Q: A glutamate on a helix of YafP, a putative bacterial N-acetyltransferase, meets both CDR1 and CDR3 of this nanobody.

Target: MHEKNQIEIRSATVADYDALADVMFDAVRHGPSAYTEEQRQAWVPQPRRGVDWVERLSSQSIFVAANSSEVVGFMSLAEAGYIDFAYIRPSAQGTGVFRRLYESIEKLSQQNGETRLWVHASLMAQPAFAAMGFAIKKKEVVQIGEQSLDRFEMEKRIGIH

Starting binder: QVQLQESGGGLVQAGGSLRLSCAASGSLSDFYLVGWYRQAPGKEREQVAGIFRNGIEAYADSVKGRFTISRDNDTVYLQMNSLKPEDTAVYYCAARTKPSLRPSGEYDYWGQGTQVTVSS

In silico complex, binder last:
């Protein structure tokens, strides 16, 4: 049987913001992870909500991946070429959604005149960004509550080509 | 220089409605974010709702669907419907003039608060 679960890429609206938090929660708490349960709980104890979440997202350009039923992924671009969020539900991982979201971010960044994109990638996200041409600039440890999480600062130069 | 004054609090039975107002001595249109906080006895102050200069509204999960924030030129309103005893608190209006690039929690101006009591 061939199911038509057409995933479309579009810009987010404020009405999406709670669903984006749910995607992030799902990806961090239910997906494959190199972090312990304690680390994941400290990172995303619950889906984000409220004024602080809206303020953080409303200052960014956000693309969502959605089918007819739900949002399954998103990626956001903050100032100075910074990718702040990149999350895909476990159910949609490995289906090319990450690349499609990234291509929208890169196109927008080029339109904005950015020559560099950069991100703080989790252990799980690092391979996906590497596949998009990002290189590790720095390995770092971040403190969240009582937990320490390894992550990578990664960057990609864009523009010419 | 800006003073915020809340009004509209009071006693109401569960299931009832109240409308809070927050008036500024200056223009509220100059603020980036105007919000409502509440604090129940023995509990920490929590964000309830906010309205941004561009008109975007945001709500805490506990009040979404029941409370509506809105703005007139110099007044911000919080319409509170389907009130529950757990909504009992002192409600504060707060305003910030600039976007936060830091963790939230610092507002430039705070009102004195208005008591909302919801009886069962």
């Amino acid at each position: 049987m061939h199911e038509k679960n057409q995933i479309e890429i579009r810009s987010a609206t404020v009405a999406d913001y709670d669903a984006l938090a749910d995607v992030m929660f799902d990806a961090v708490r239910h997906g494959p992870s190199a972090y312990t349960e304690e680390q994941r709980q400290a990172w995303v104890p619950q889906p984000r909500r409220g004024v602080d979440w809206v303020e953080r997202l409303s200052s960014q350009s956000i693309f969502v991946a959605a089918n007819s039923s739900e949002v399954v992924g998103f990626m956001s671009l903050a100032e100075a070429g910074y990718i702040d969020f990149a999350y895909i539900r476990p159910s949609a991982q490995g289906t090319g959604v990450f690349r499609r979201l990234y291509e929208s971010i890169e196109k927008l960044s080029q339109q904005n005149g950015e020559t560099r994109l950069w991100v703080h990638a989790s252990l799980m996200a690092q391979p996906a960004f590497a596949a998009m041409g990002f290189a590790i600039k720095k390995k770092e440890v971040v403190q969240i509550g009582e937990q320490s999480l390894d992550r990578f600062e990664m960057e990609k130069r864009i523009g010419i080509h | 220089q800006v003073q915020l004054q809340e009004s509209g609090g009071g006693l109401v039975q569960a299931g009832g409605s109240l409308r809070l107002s927050c008036a500024a001595s200056g223009s509220l249109s100059d603020f980036y974010l105007v919000g409502w906080y509440r604090q129940a006895p023995g509990k920490e102050r929590e964000q309830v709702a906010g309205i941004f200069r561009n008109g975007i509204e945001a709500y805490a999960d506990s009040v979404k669907g029941r409370f509506t924030i809105s703005r007139d030129n110099d007044t911000v309103y919080l319409q509170m419907n389907s009130l529950k005893p757990e909504d009992t608190a002192v409600y504060y209006c707060a305003a910030r003039t600039k976007p936060s690039l830091r963790p939230s929690g610092e507002y430039d101006y705070w009102g004195q608060g208005t008591q909302v009591t919801v009886s069962s």

How do they fit together?

A: The structures and binding effects are computed rather than measured, and may be mistaken. Numbering each chain sequentially, without an antibody scheme, that glutamate is target Glu55. Nearby, target Val51, Val54 and Val14 offer hydrophobic surface, while binder Asp61 and Lys64 form salt bridges with target Arg49 and Asp18.

Q: Binder Leu101, in CDR3, has no stable target contact. Is Leu101Pro an upgrade?

A: Yes, a predicted upgrade, and it becomes the current lead. Proline makes no stable contact either, so contacts don't explain the gain; it may stiffen the loop.

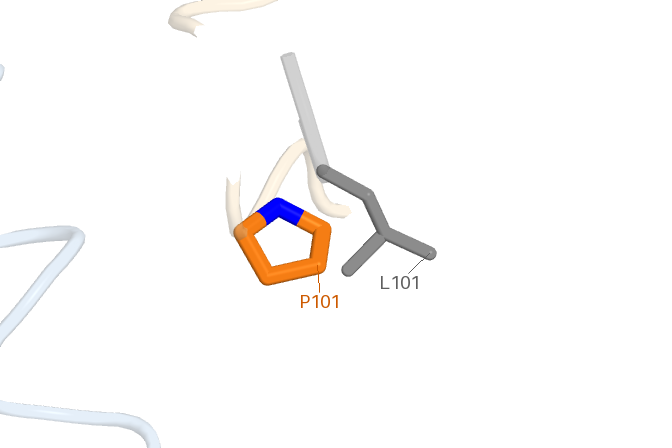
Leu101Pro, old side chain gray and new orange, with no target residue (otherwise blue) near enough to draw. Dashes in these pictures mark polar contacts in a single prediction; the discussion ignores those that don't recur across predictions.

Q: Binder Leu33, in CDR1, rests against target Val51. Is Leu33Val a help, a hindrance, or neither?

A: A major predicted hindrance. No reliable binding arrangement emerges, perhaps because valine is too short to reach Val51.

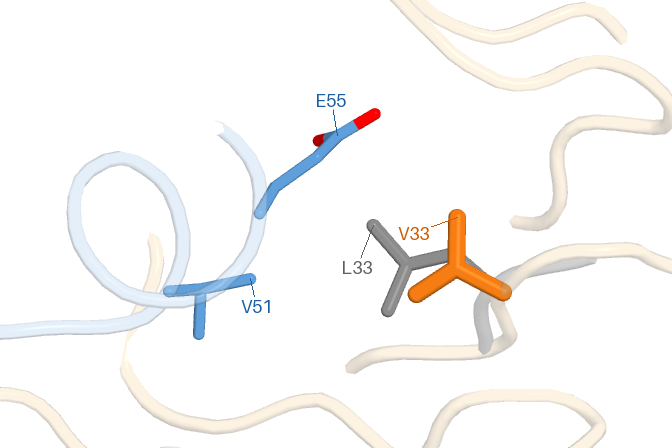
Leu33Val with target Val51 and Glu55.

Q: Binder Arg96, in CDR3, forms a salt bridge with target Glu55. Would Arg96Lys hurt the grip?

A: No, predicted binding holds about steady. Lysine keeps the bridge, suggesting that positive charge is what matters. The current lead retains arginine.

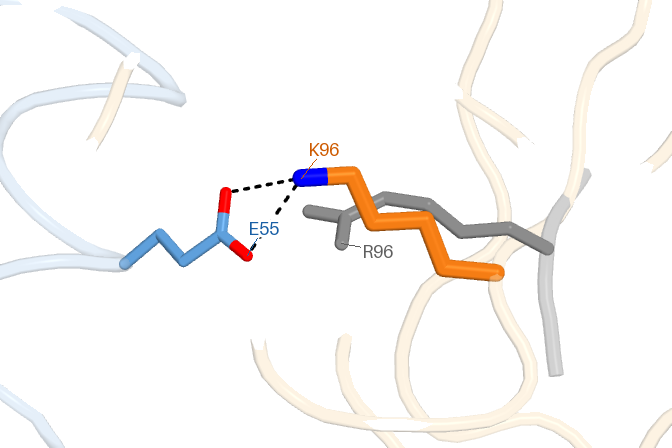
Arg96Lys with target Glu55.

Q: Besides that bridge, CDR3 has Arg102, which touches target Tyr82 and pairs with Asp84, near the like-charged Arg56. Would I regret ordering Arg96His with Arg102Trp?

A: Probably; predicted binding gets far worse. The mutant has no convincing placement. Mostly neutral histidine and uncharged tryptophan likely forfeit both bridges, though their effects can't be separated.

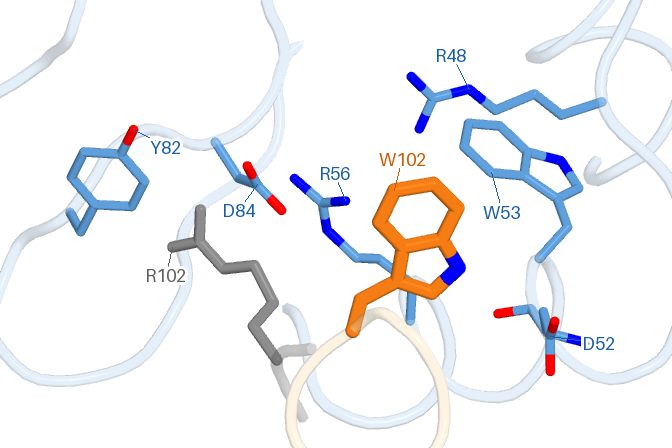
Arg102Trp with target residues including Arg56, Tyr82 and Asp84.

Q: Binder Ile56, in CDR2, lies against target Val14. What's the verdict on Ile56Trp?

A: Unfavourable, with weaker predicted binding. Tryptophan keeps Val14 and reaches target Tyr17 and Ser58, while binder Gln47 and Ala58 also gain contacts. That doesn't explain the loss; the ring may fit awkwardly.

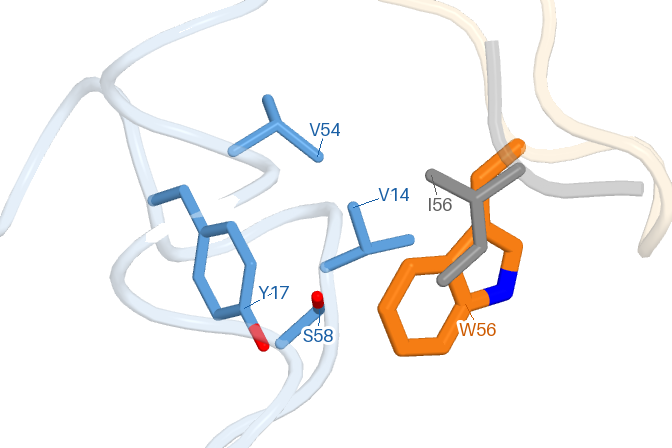
Ile56Trp with target Val14, Tyr17, Val54 and Ser58.

Q: In CDR3, Arg102 meets target Tyr82 and Asp84, and Ser104 hydrogen-bonds to target Asp52. Does Arg102Ile with Ser104Tyr strengthen, weaken or preserve binding?

A: Weakens, by this estimate. Isoleucine finds no lasting contact and tyrosine only grazes Asp52. Losing polar partners for both aspartates is a plausible cause.

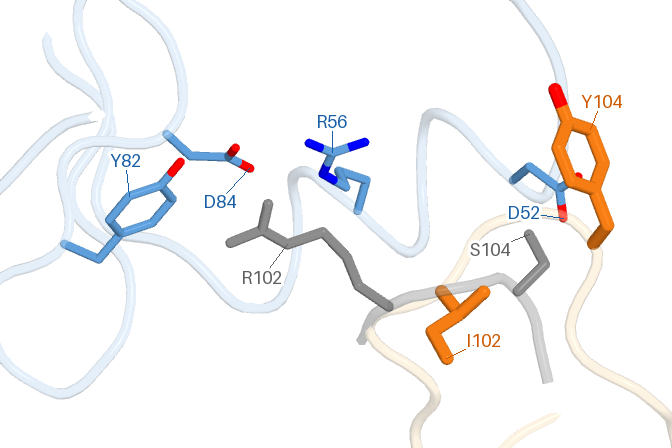
Arg102Ile and Ser104Tyr with target Asp52, Arg56, Tyr82 and Asp84.

Q: Binder Gly50 in CDR2 and Tyr107 in CDR3 just brush target Val51, while binder Arg102 pairs with target Asp84. Is Gly50Asn with Arg102Lys and Tyr107Leu an upgrade?

A: No, a steep predicted downgrade, without a dependable docking. Asparagine may crowd the space glycine leaves, but any of the mutations could contribute.

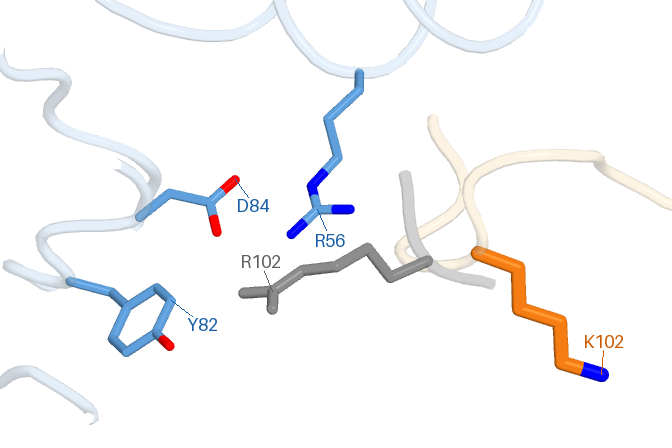
Arg102Lys with target Arg56, Tyr82 and Asp84.

Q: Binder Tyr32, in CDR1, leans on target Glu55, the partner of binder Arg96. Is Tyr32Lys with Arg96Asn a help, a hindrance, or neither?

A: A large hindrance in the prediction, which leaves the complex uncertain. A new lysine apparently can't make up for losing both the ring and the original bridge.

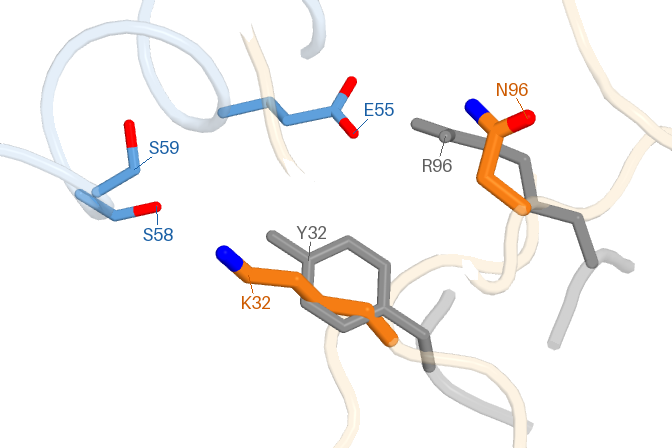
Tyr32Lys and Arg96Asn with target Glu55, Ser58 and Ser59.

Q: Binder Ala58, in CDR2, sits against target Val51 and Val54, and binder Ser104 hydrogen-bonds to target Asp52. Would Ala58Gly with Ser104Gly hurt the grip?

A: No, it is predicted to improve it, and both join the current lead. Gly58 only skims those valines, Gly104 bonds to Asp52 through its backbone, and binder Phe52 gains contact with Val51. Trimming either side chain may let the surfaces settle together.

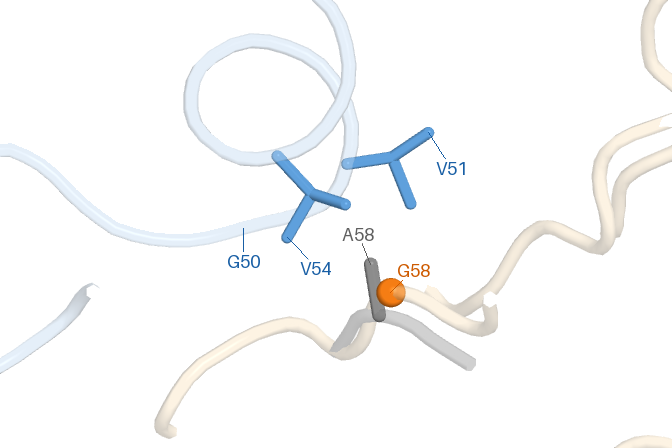
Ala58Gly with target Gly50, Val51 and Val54.

Q: Binder Tyr32 and Arg96 hold target Glu55, while Tyr59, in CDR2, lightly touches target Gly50 and Val51. Would I regret ordering Tyr32Arg, Tyr59Gly and Arg96Asp together?

A: Probably; expected binding is far worse. No trustworthy arrangement appears. Aspartate likely repels Glu55, and removing the rings may add to the damage.

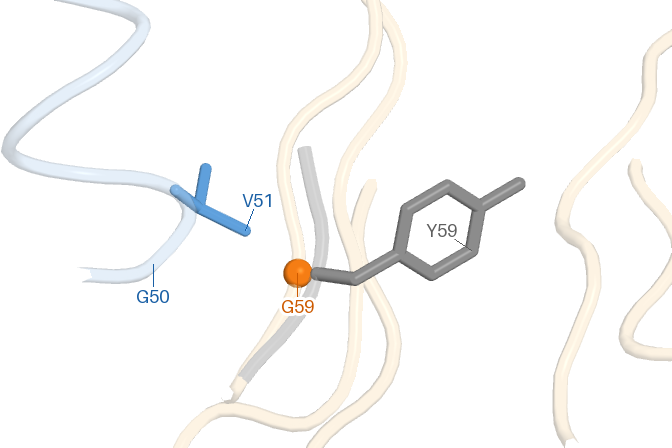
Tyr59Gly, laid onto the earlier design's pose, with target Gly50 and Val51.

Q: In CDR3, Ser100's backbone hydrogen-bonds to target Glu55, and Pro103 rests on target Asp52. What's the verdict on Ser100Glu with Pro103Ile?

A: Unfavourable, with weaker modelled binding. The backbone bond survives, but isoleucine loses hold of Asp52. Extra negative charge near this acidic patch, or a bulkier residue reshaping the loop, could be responsible.

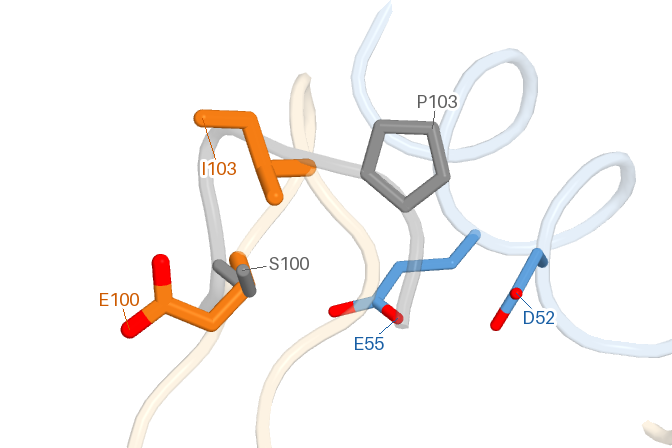
Ser100Glu and Pro103Ile with target Asp52 and Glu55.

Q: Back at binder Ile56, against target Val14, what's your best estimate for Ile56Met?

A: It weakens binding, by this estimate. Like tryptophan, methionine touches target Val14, Tyr17 and Ser58. The longer reach again brings no benefit, so a compact, branched side chain may fit better.

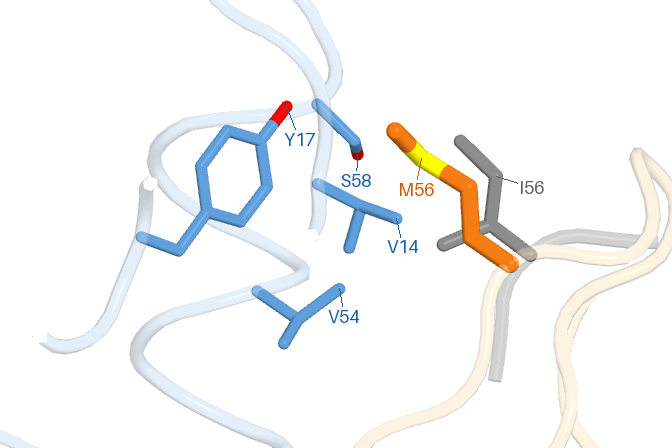
Ile56Met with target Val14, Tyr17, Val54 and Ser58.

Q: Binder Tyr32 lies against target Glu55. Is Tyr32Ile alone an upgrade?

A: No, a large predicted downgrade. Isoleucine hardly reaches Glu55, and binder Ser100 loses its backbone bond to that residue. The ring may hold the glutamate in position for CDR3.

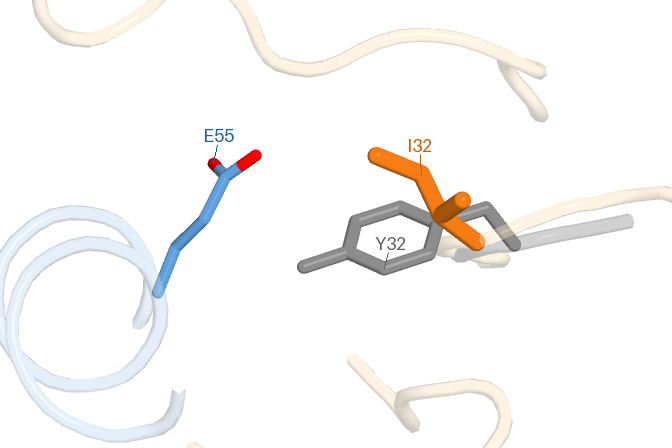
Tyr32Ile with target Glu55.

Q: Binder Gly50 grazes target Val51, and binder Ser100 bonds to target Glu55. Is Gly50Trp with Ser100Arg a help, a hindrance, or neither?

A: A severe predicted hindrance, with no credible docking. As with asparagine, there may be too little room at binder position 50, though neither mutant isolates that change.

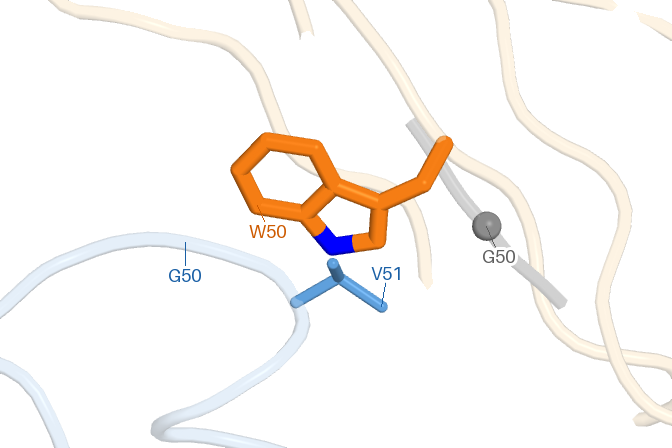
Binder Gly50Trp with target Gly50 and Val51.

Q: Binder Phe52, in CDR2, covers target Val51, Val54 and Glu55; binder Ile56 and Pro103 touch target Val14 and Asp52, respectively. Would Phe52Leu, Ile56Leu and Pro103Gly together hurt the grip?

A: No, predicted binding improves, and all three enter the current lead. Leu52 keeps Val51 and Glu55, Leu56 spans Val14 and Val54, and Gly103 has no stable contact. Binder framework residue Gln47 gains a hydrogen bond to Val51's backbone. The leucines may share the hydrophobic patch more comfortably, but no single mutation can be credited.

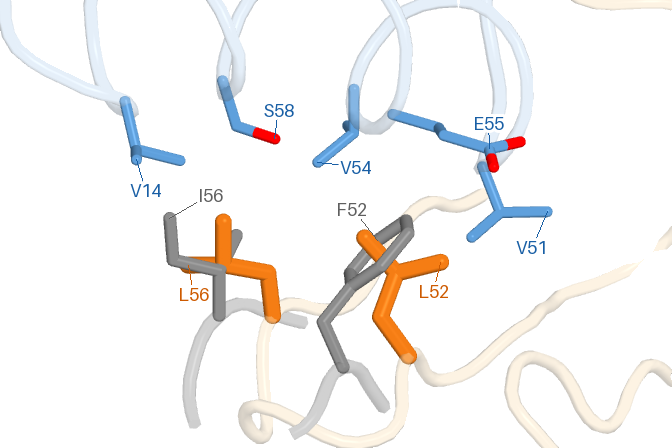
Phe52Leu and Ile56Leu with target Val14, Val51, Val54, Glu55 and Ser58.

Q: Binder Gly58 skims target Gly50, Val51 and Val54. The backbones of binder Tyr59 and Ser100 bond to target Gly50's backbone and Glu55, respectively. Would I regret ordering Gly58Lys, Tyr59Ile and Ser100Thr together?

A: Probably; computed binding gets worse. Lys58 presses on the residues glycine skimmed and bridges to target Asp18, Thr100 keeps its bond, and binder Leu33, Gln47 and Arg96 gain contacts. However, Ile59 loses the backbone bond, binder Lys64 loses Asp18, and binder Asp61 no longer nestles against target Arg49. The new contacts may displace more useful ones.

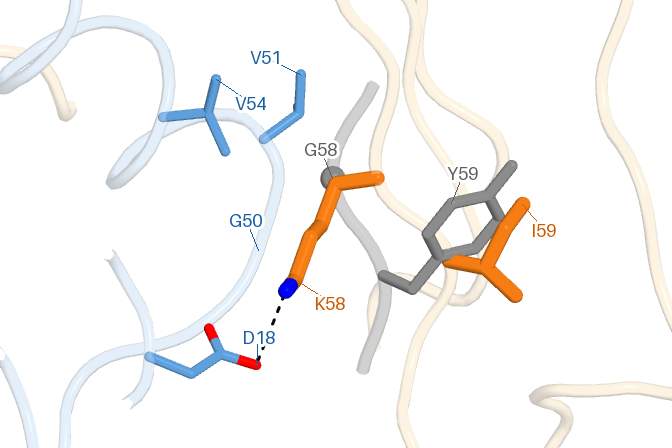
Gly58Lys and Tyr59Ile with target Asp18, Gly50, Val51 and Val54.

Q: Which design comes out best?

A: The current lead, carrying Phe52Leu, Ile56Leu, Ala58Gly, Leu101Pro, Pro103Gly and Ser104Gly. It is predicted to bind far better than the start, with a confidently modelled interface.

Final binder: QVQLQESGGGLVQAGGSLRLSCAASGSLSDFYLVGWYRQAPGKEREQVAGILRNGLEGYADSVKGRFTISRDNDTVYLQMNSLKPEDTAVYYCAARTKPSPRGGGEYDYWGQGTQVTVSS

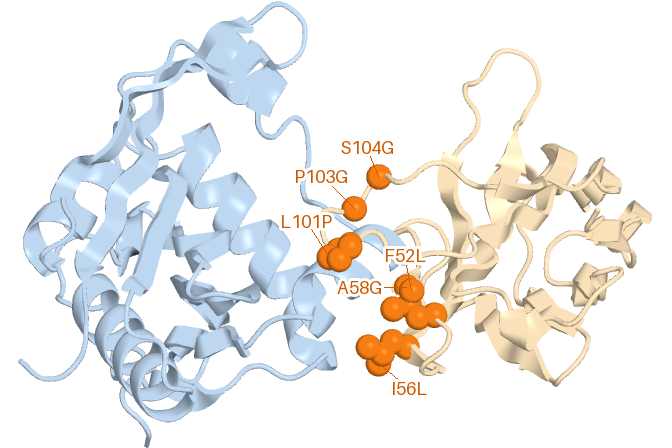
The final complex, target pale blue and binder pale orange, with changed side chains as orange spheres.

Q: What does this target want from a binder?

A: The predictions favour surrounding target Glu55 with a tyrosine ring at binder position 32, arginine or lysine at 96, and a backbone hydrogen bond from 100. The target's valines suit binder leucines at 33, 52 and 56, supported by Gln47. Around them, binder Tyr59, Asp61, Lys64 and Arg102 engage target Gly50, Arg49, Asp18 and Tyr82, respectively.

They also favour proline at binder position 101 and, on evidence from combined mutations only, glycines at 50, 58, 103 and 104. They argue against shortening Leu33, putting tryptophan or methionine at 56, or stripping the ring or positive charge from beside target Glu55.